The starting design was a 70-residue minibinder set against thymidylate synthase from Flavobacteriia. Its first helix lay along a target helix, and its first strand paired with a target strand. The structures and binding verdicts here all come from computation, and none was measured.

Target: MLPTDHIARANHHFQYEFGNLYCFDHYVIGIINDQINIGTIEAKTILNDLNKYFSNKQFVYIANRAFAHNIDLSVYKLVNPKKLVGIAIVSPHENEIERAVEEQQLYSGSFGLFKNVESAIAWANTFQKVEG

Starting design: NALLDLYRRAAEKYPDWWLQTKKTDDPNIYDVTFKDEKTGKLYTGELEIDPDDPSDWIVVFDNADDYILN

The two are predicted to dock like this:
Amino acid sequence: MLPTDHIARANHHFQYEFGNLYCFDHYVIGIINDQINIGTIEAKTILNDLNKYFSNKQFVYIANRAFAHNIDLSVYKLVNPKKLVGIAIVSPHENEIERAVEEQQLYSGSFGLFKNVESAIAWANTFQKVEG
Amino acid sequence: NALLDLYRRAAEKYPDWWLQTKKTDDPNIYDVTFKDEKTGKLYTGELEIDPDDPSDWIVVFDNADDYILN
Repeated sequence: MLPTDHIARANHHFQYEFGNLYCFDHYVIGIINDQINIGTIEAKTILNDLNKYFSNKQFVYIANRAFAHNIDLSVYKLVNPKKLVGIAIVSPHENEIERAVEEQQLYSGSFGLFKNVESAIAWANTFQKVEG
Repeated sequence: NALLDLYRRAAEKYPDWWLQTKKTDDPNIYDVTFKDEKTGKLYTGELEIDPDDPSDWIVVFDNADDYILN
């Protein structure tokens, strides 16, 4: 509900059978469909597209978990934390904390857990590059 | 799990703040940042976990005057 008018302003949209990605200048919002299991095939597809879209820029992935889905934790082996520098998990439910913490333990970049997407975007904006 | 305890306690005490965590080369140390979204103030430090008793952990803030988590 909350991200609808924001996602309409996305620079680019990747639509998959398993979900949707809405790309902005330095972050992407991912919404995976209900009852989907994200394994290495799905993760490779996503990461290949994001690496092409962001090219040489670092980016933050915002996982907006509005629906129930599973992620095979082995997908974190595919992540390059030098390019994907932050992961935000957005869930309105406190019971998702344990699952999110398991994912943090596999990810060496900056990690945050948020109750709403607006807070995750504000966090992602703190990663705007101060590239010297 | 100390990281789980940290996130749960932060969510209870500061529901309007966000918490950032990041692994270090030491599995018993995480870099942590809290942000008060109303003021924009950042509290940075480290989660330190006792390797002999993982239920025994503390957050040591870079500014010693920061006592935001009990």

On the binder's helix, L3, L4 and Y7 covered the target surface around I97 and V101, while R8 formed a salt bridge with target E98. Along the strand, binder W18 rested against target F114 and W123, and binder T21 made a backbone hydrogen bond with target F111. Each variant was compared with the reference, meaning the best design up to that point.

## Variant 1: K23A

Binder K23, in the first strand, lay against target Q105 and S108 and hydrogen-bonded to the Q105 backbone. The K23A variant was predicted to leave the binder less able to bind, and it was dropped. It could not be placed reliably on the target, so the reason is uncertain, but alanine has neither the reach nor the side-chain donor of lysine.

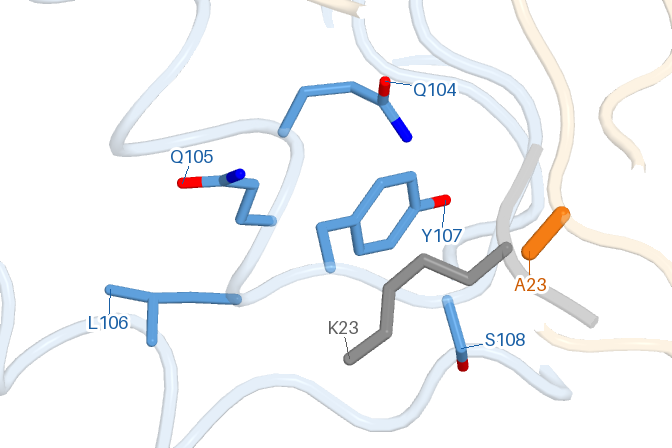
K23A beside target Q104 through S108, with the old side chain in gray, the new one in orange and target residues in blue. Dashes in these pictures mark polar contacts in a single prediction; the text goes by what most predictions agree on, which may be fewer bonds.

## Variant 2: Q20E

In the same strand, binder Q20 touched target S110 and W123 and hydrogen-bonded to the tryptophan. Relative to the reference, Q20E strengthened the modelled association and was kept. Glutamate retained those contacts and added a hydrogen bond to target S110. A carboxylate has nearly the shape of the amide but accepts through both oxygens, which probably suited the neighboring hydroxyl and indole donors.

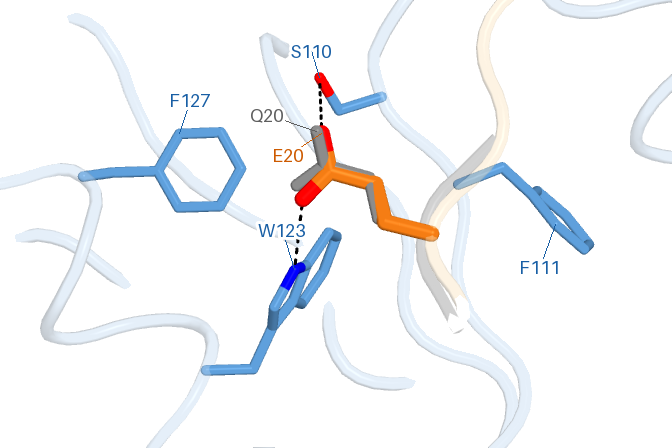
Q20E with target S110, F111, W123 and F127.

## Variant 3: Y7M

Binder Y7 reached from the first helix to target V101 and L113, with a hydrogen bond to the backbone of target F111. The verdict on Y7M was likely much worse binding, and the reference stood. Methionine contacted target I97, V101 and L113, but the hydrogen bond was gone, and binder K23 lost touch with target S108. In this setting, nonpolar contact apparently could not make up for the ring and its hydroxyl.

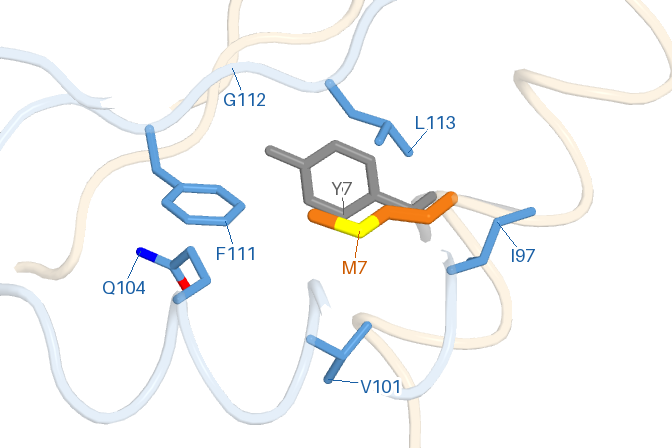
Y7M among target I97, V101, F111 and L113.

## Variant 4: Y7M+L19M+D50N

Here the same tyrosine edit came with changes at binder L19, a first-strand residue that grazed target F111 through L113, and D50, a loop residue without steady target contact. When Y7M+L19M+D50N was introduced, predicted binding was weakened, and none of it was kept.

Binder M7 only brushed target I97, V101 and L113, while M19 settled against target L113 and made a backbone hydrogen bond with it. The loss was smaller than with Y7M alone. L19M may have compensated, though its effect was not separated from that of D50N.

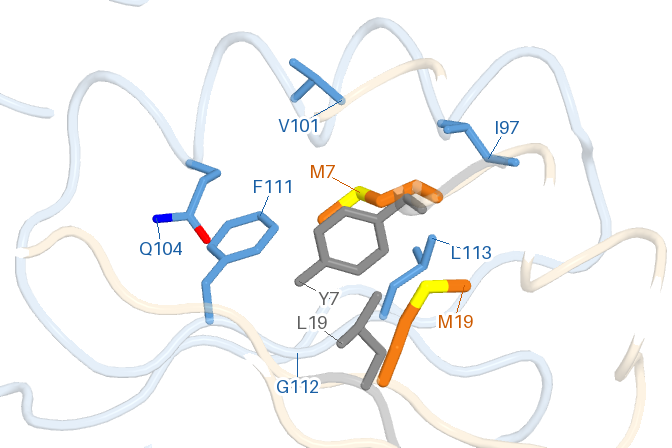
Y7M+L19M with target I97, V101 and F111 through L113.

## Variant 5: V60E

Binder V60 sat in the fourth strand and had no lasting contact with the target. According to the model, V60E likely enhanced binding, so it joined Q20E in the reference. The glutamate made no steady contact either, and binder K23 no longer lay against target S108. The contacts do not explain this gain.

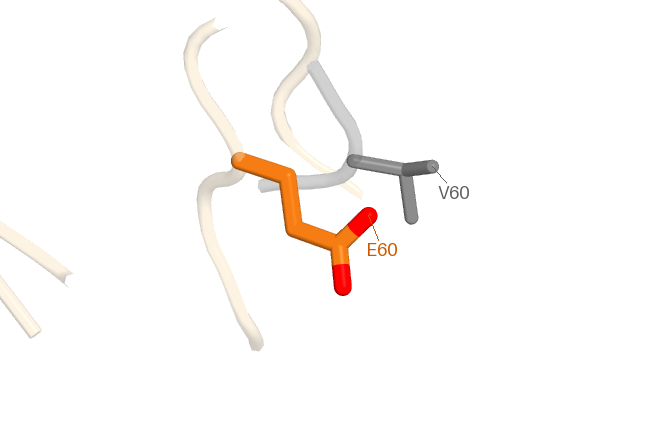
V60E, with no target residue close enough to draw.

## Variant 6: K23P

Binder K23 now lay along target Q105 and Y107, still bonded to the Q105 backbone. The K23P variant was expected to be less able to bind and was set aside. Proline touched only target S108, and binder T21 stopped resting against target Q104. As with alanine, the loss of lysine's reach and hydrogen bond is a plausible cause, and the proline ring may also have strained the strand.

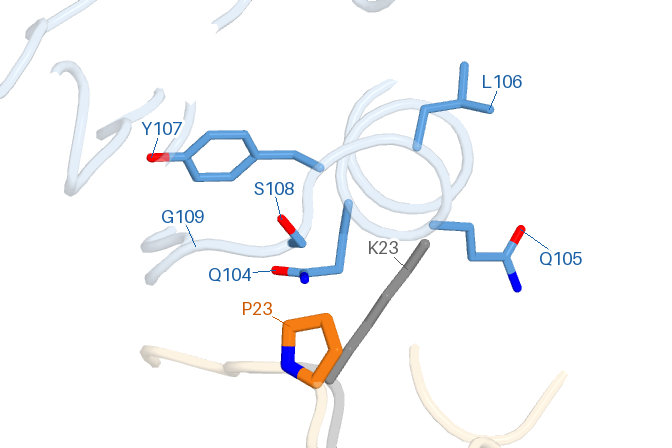
K23P next to target Q104 through G109.

## Variant 7: Y7M+E12S+L19M

In the current reference, binder Y7 contacted target I97, V101 and L113, and binder L19 had a backbone hydrogen bond with target L113. E12, in the binder's first helix, had no steady partner on the target. Y7M+E12S+L19M strengthened the computed association, and all three edits were carried forward.

Binder M7 touched target I97, M19 kept the backbone bond, and S12 stayed clear of the target. Binder A11 gained contact with target E94. The tyrosine had already lacked its bond to target F111 in this background, which may have made it cheaper to replace. Still, this comparison cannot assign the gain to any single edit.

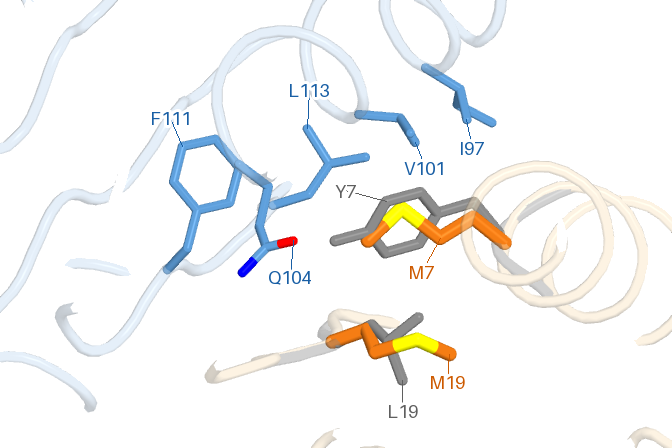
Y7M+L19M with target I97, V101, Q104, F111 and L113.

## Variant 8: K22Q

Binder K22, in the first strand, lay over target G109 and S110. In short, K22Q likely meant worse binding, and lysine stayed. Glutamine held the same contacts and even added a hydrogen bond to target S110, but binder K23 came away from target Y107. That loss, or the missing positive charge, may have outweighed the new bond.

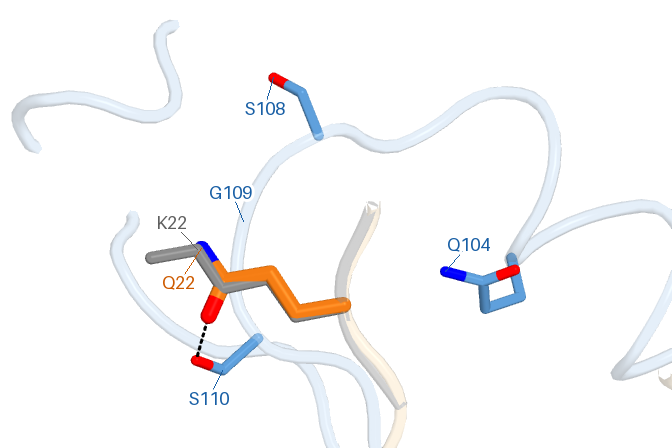
K22Q with target Q104, S108, G109 and S110.

## Variant 9: E60V

This edit restored the original valine at binder E60, which had no steady target contact. With E60V in place, predicted binding was essentially unchanged, and the reference kept E60. Valine did not engage the target either. Whatever glutamate had offered earlier seemed to depend on the rest of the sequence.

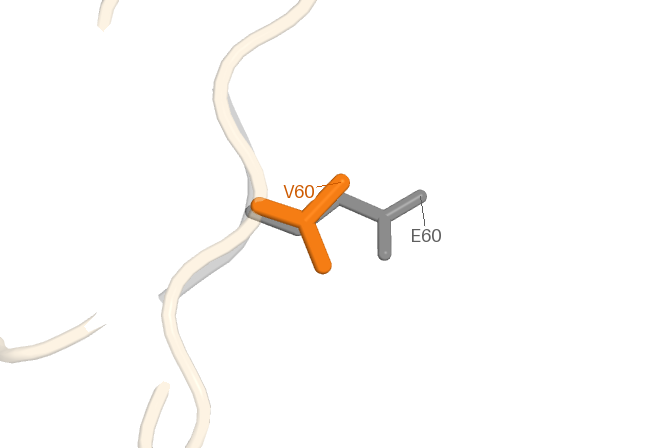
E60V, with no target residue within drawing range.

## Variant 10: I58V

Binder I58 was another fourth-strand residue with no persistent target contact. From the model, I58V likely had no effect on binding, and it was not adopted. Valine also stayed off the interface, so trimming a carbon there presumably changed little that the target could sense.

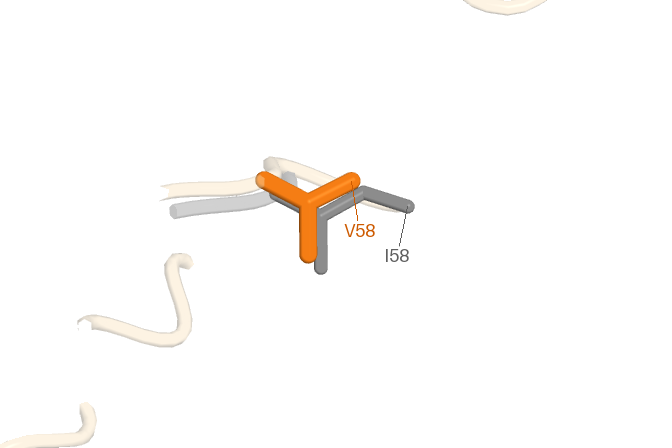
I58V, with no target residue near enough to show.

## Variant 11: M19S+K23L+Y30I

Binder M19 shared a backbone bond with target L113, and K23 held target Q105 and Y107. Binder Y30, in the second strand, touched target Q104. The M19S+K23L+Y30I variant was predicted to be less able to bind and was discarded.

Binder S19 kept the backbone bond, L23 met target Q104 and Q105 without a hydrogen bond, and I30 lost steady contact. Binder M7 shifted from target I97 to L113, while binder A11 and W17 parted from target E94 and K115, respectively. The result fitted the earlier losses on replacing K23, but any of the three edits could have contributed.

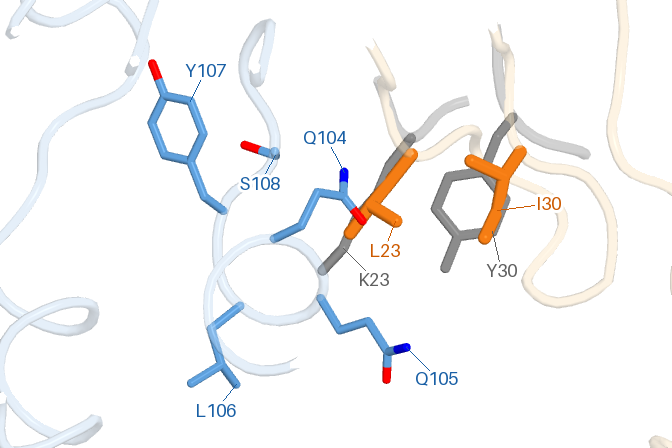
K23L+Y30I beside target Q104 through S108.

## Variant 12: M19L

This edit returned binder M19, backbone-bonded to target L113, to the starting leucine. Relative to the reference, M19L weakened the modelled association, so methionine was retained.

The backbone bond survived, but contacts moved elsewhere. Binder L3 and M7 gained contact with target Q104 and E98, respectively, and binder T21 hydrogen-bonded to Q104. Meanwhile binder L4 lost target I97, and binder K23 lost target Y107. This isolated a benefit of M19 in this background, perhaps because its flexible, unbranched chain let the helix and strand seat well together.

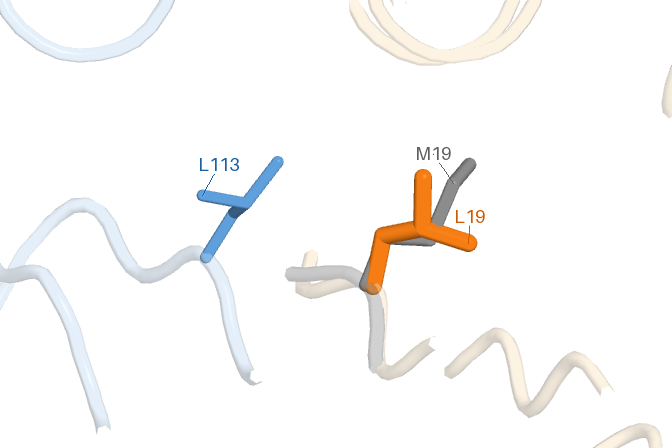
M19L next to target L113.

## Variant 13: N1E+L4H+T21N

Binder N1, at the chain's start, hydrogen-bonded to target Q105, and helical L4 nestled among target I97, E98 and V101. Binder T21 touched target Q104 and paired with the F111 backbone. The verdict on N1E+L4H+T21N was likely far worse binding, and the edits were dropped. No trustworthy bound arrangement emerged. Putting a polar histidine on the hydrophobic patch is one suspect, but the edits were not tested separately.

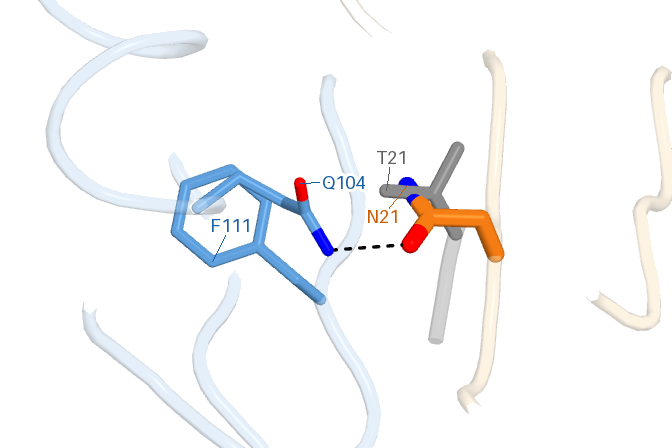
T21N with target Q104 and F111.

## Variant 14: A11S

Binder A11, in the first helix, touched target E94. When A11S was introduced, computed binding stayed about the same, and alanine remained. Serine hydrogen-bonded to target E94, but that bond may merely have replaced ones that both groups could make with water.

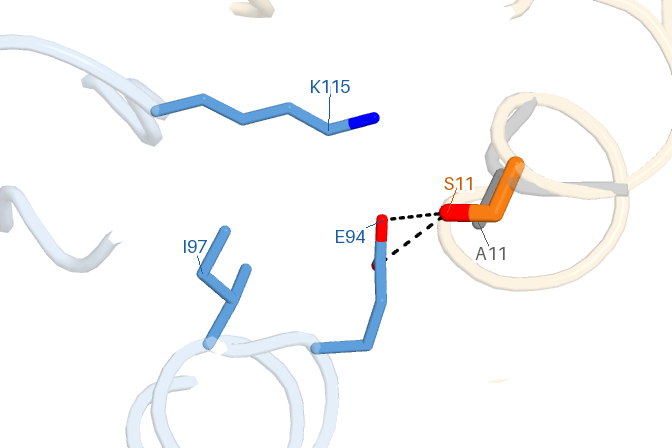
A11S with target E94, I97 and K115.

## Variant 15: E20F

Binder E20 was hydrogen-bonded to target S110 and W123 and lay against both. By the model's account, E20F likely diminished binding greatly, and it was not kept. The binder's position on the target became uncertain. Phenylalanine cannot reproduce those hydrogen bonds, and its ring may have crowded the site.

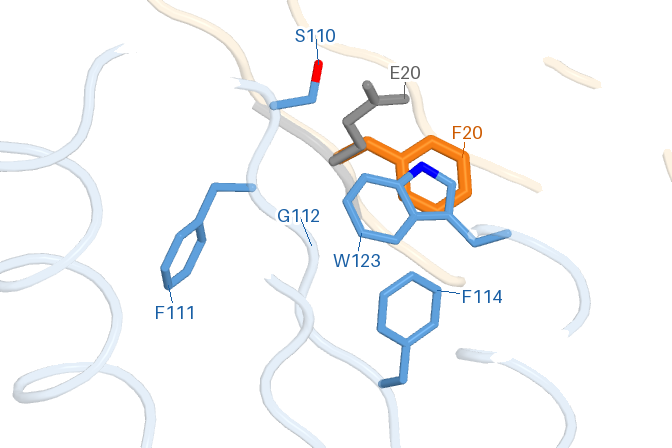
E20F among target S110, F111, G112, F114 and W123.

## Variant 16: W18Y

Binder W18, in the first strand, formed an aromatic cluster with target F114 and W123. The W18Y variant was expected to bind less well, so tryptophan stayed. Tyrosine kept target F114 but exchanged W123 for S119. Binder W17 also lost target K115, and binder E20 sat less snugly against target S110. The smaller ring probably could not span both target aromatics as the indole had.

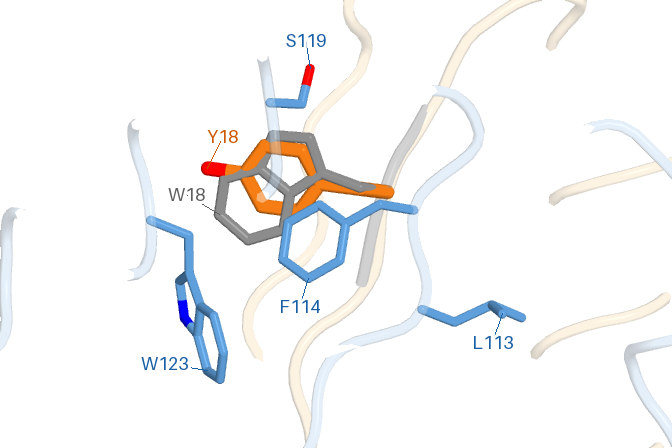
W18Y with target L113, F114, S119 and W123.

## Variant 17: E20Q

This edit put the original glutamine back where binder E20 bridged target S110 and W123. Against the reference, E20Q sharply weakened the predicted association, and glutamate stayed. Glutamine still touched both residues but hydrogen-bonded only to W123. Binder M7 picked up target V101 and L113, while binder A11 and W17 lost target E94 and K115. Together with Q20E, this suggested that the carboxylate and its bond to target S110 helped seat the wider interface.

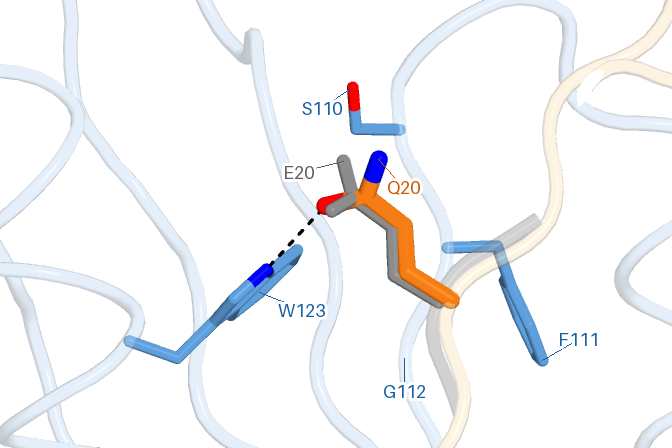
E20Q with target S110, F111, G112 and W123.

## Variant 18: M19W

Binder M19 met the target through its backbone bond with L113. The short version for M19W was likely much worse binding, and the reference was unchanged. The bond persisted, but binder M7 moved from target I97 to V101, and binder A11 and W17 lost target E94 and K115. The bulky indole may have displaced the neighboring helix, in keeping with an indirect role for this side chain.

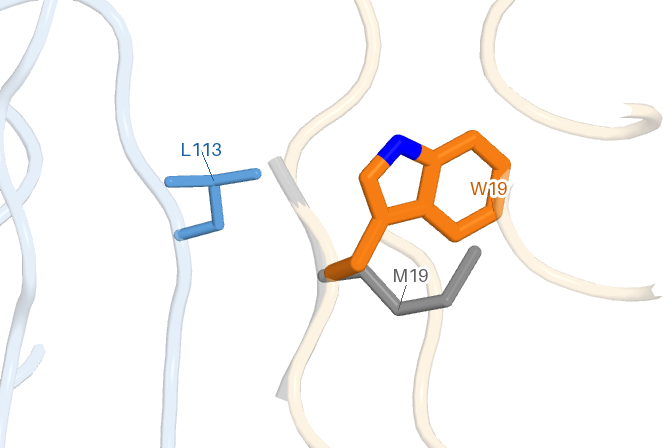
M19W beside target L113.

## The final design

The best design was variant 7, which carried Y7M+E12S+L19M+Q20E+V60E relative to the start. It was predicted to bind far better than the starting design, and its interface was modelled with confidence.

Final design: NALLDLMRRAASKYPDWWMETKKTDDPNIYDVTFKDEKTGKLYTGELEIDPDDPSDWIVEFDNADDYILN

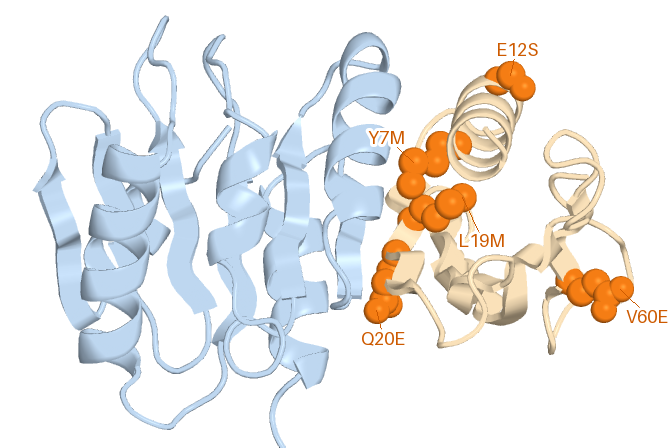
The whole final complex, with the target in pale blue, the binder in pale orange and side chains that differ from the start as orange spheres.

## What this target wants

The predictions favored a binder strand paired through the backbones of positions 19 and 21 with target L113 and F111. The clearest side-chain preference was glutamate at binder position 20, accepting hydrogen bonds from target S110 and W123. Around it they favored tryptophan at 18 to span target F114 and W123, flexible methionine at 19, and lysines at 22 and 23, the latter reaching the backbone of target Q105.

On the binder's helix, the favored design placed nonpolar L3, L4 and M7 over target I97 and V101, with R8 opposite target E98. Methionine at 7 was favored only in combination, and it was costly when tried alone. Glutamate at 60 helped in one background and was dispensable in another.

The predictions argued against an amide or an aromatic ring at binder position 20, a smaller ring at 18, leucine or tryptophan at 19, and replacing either strand lysine. An added hydrogen bond was no guarantee of better predicted binding, since serine at 11 and glutamine at 22 each made one without any gain.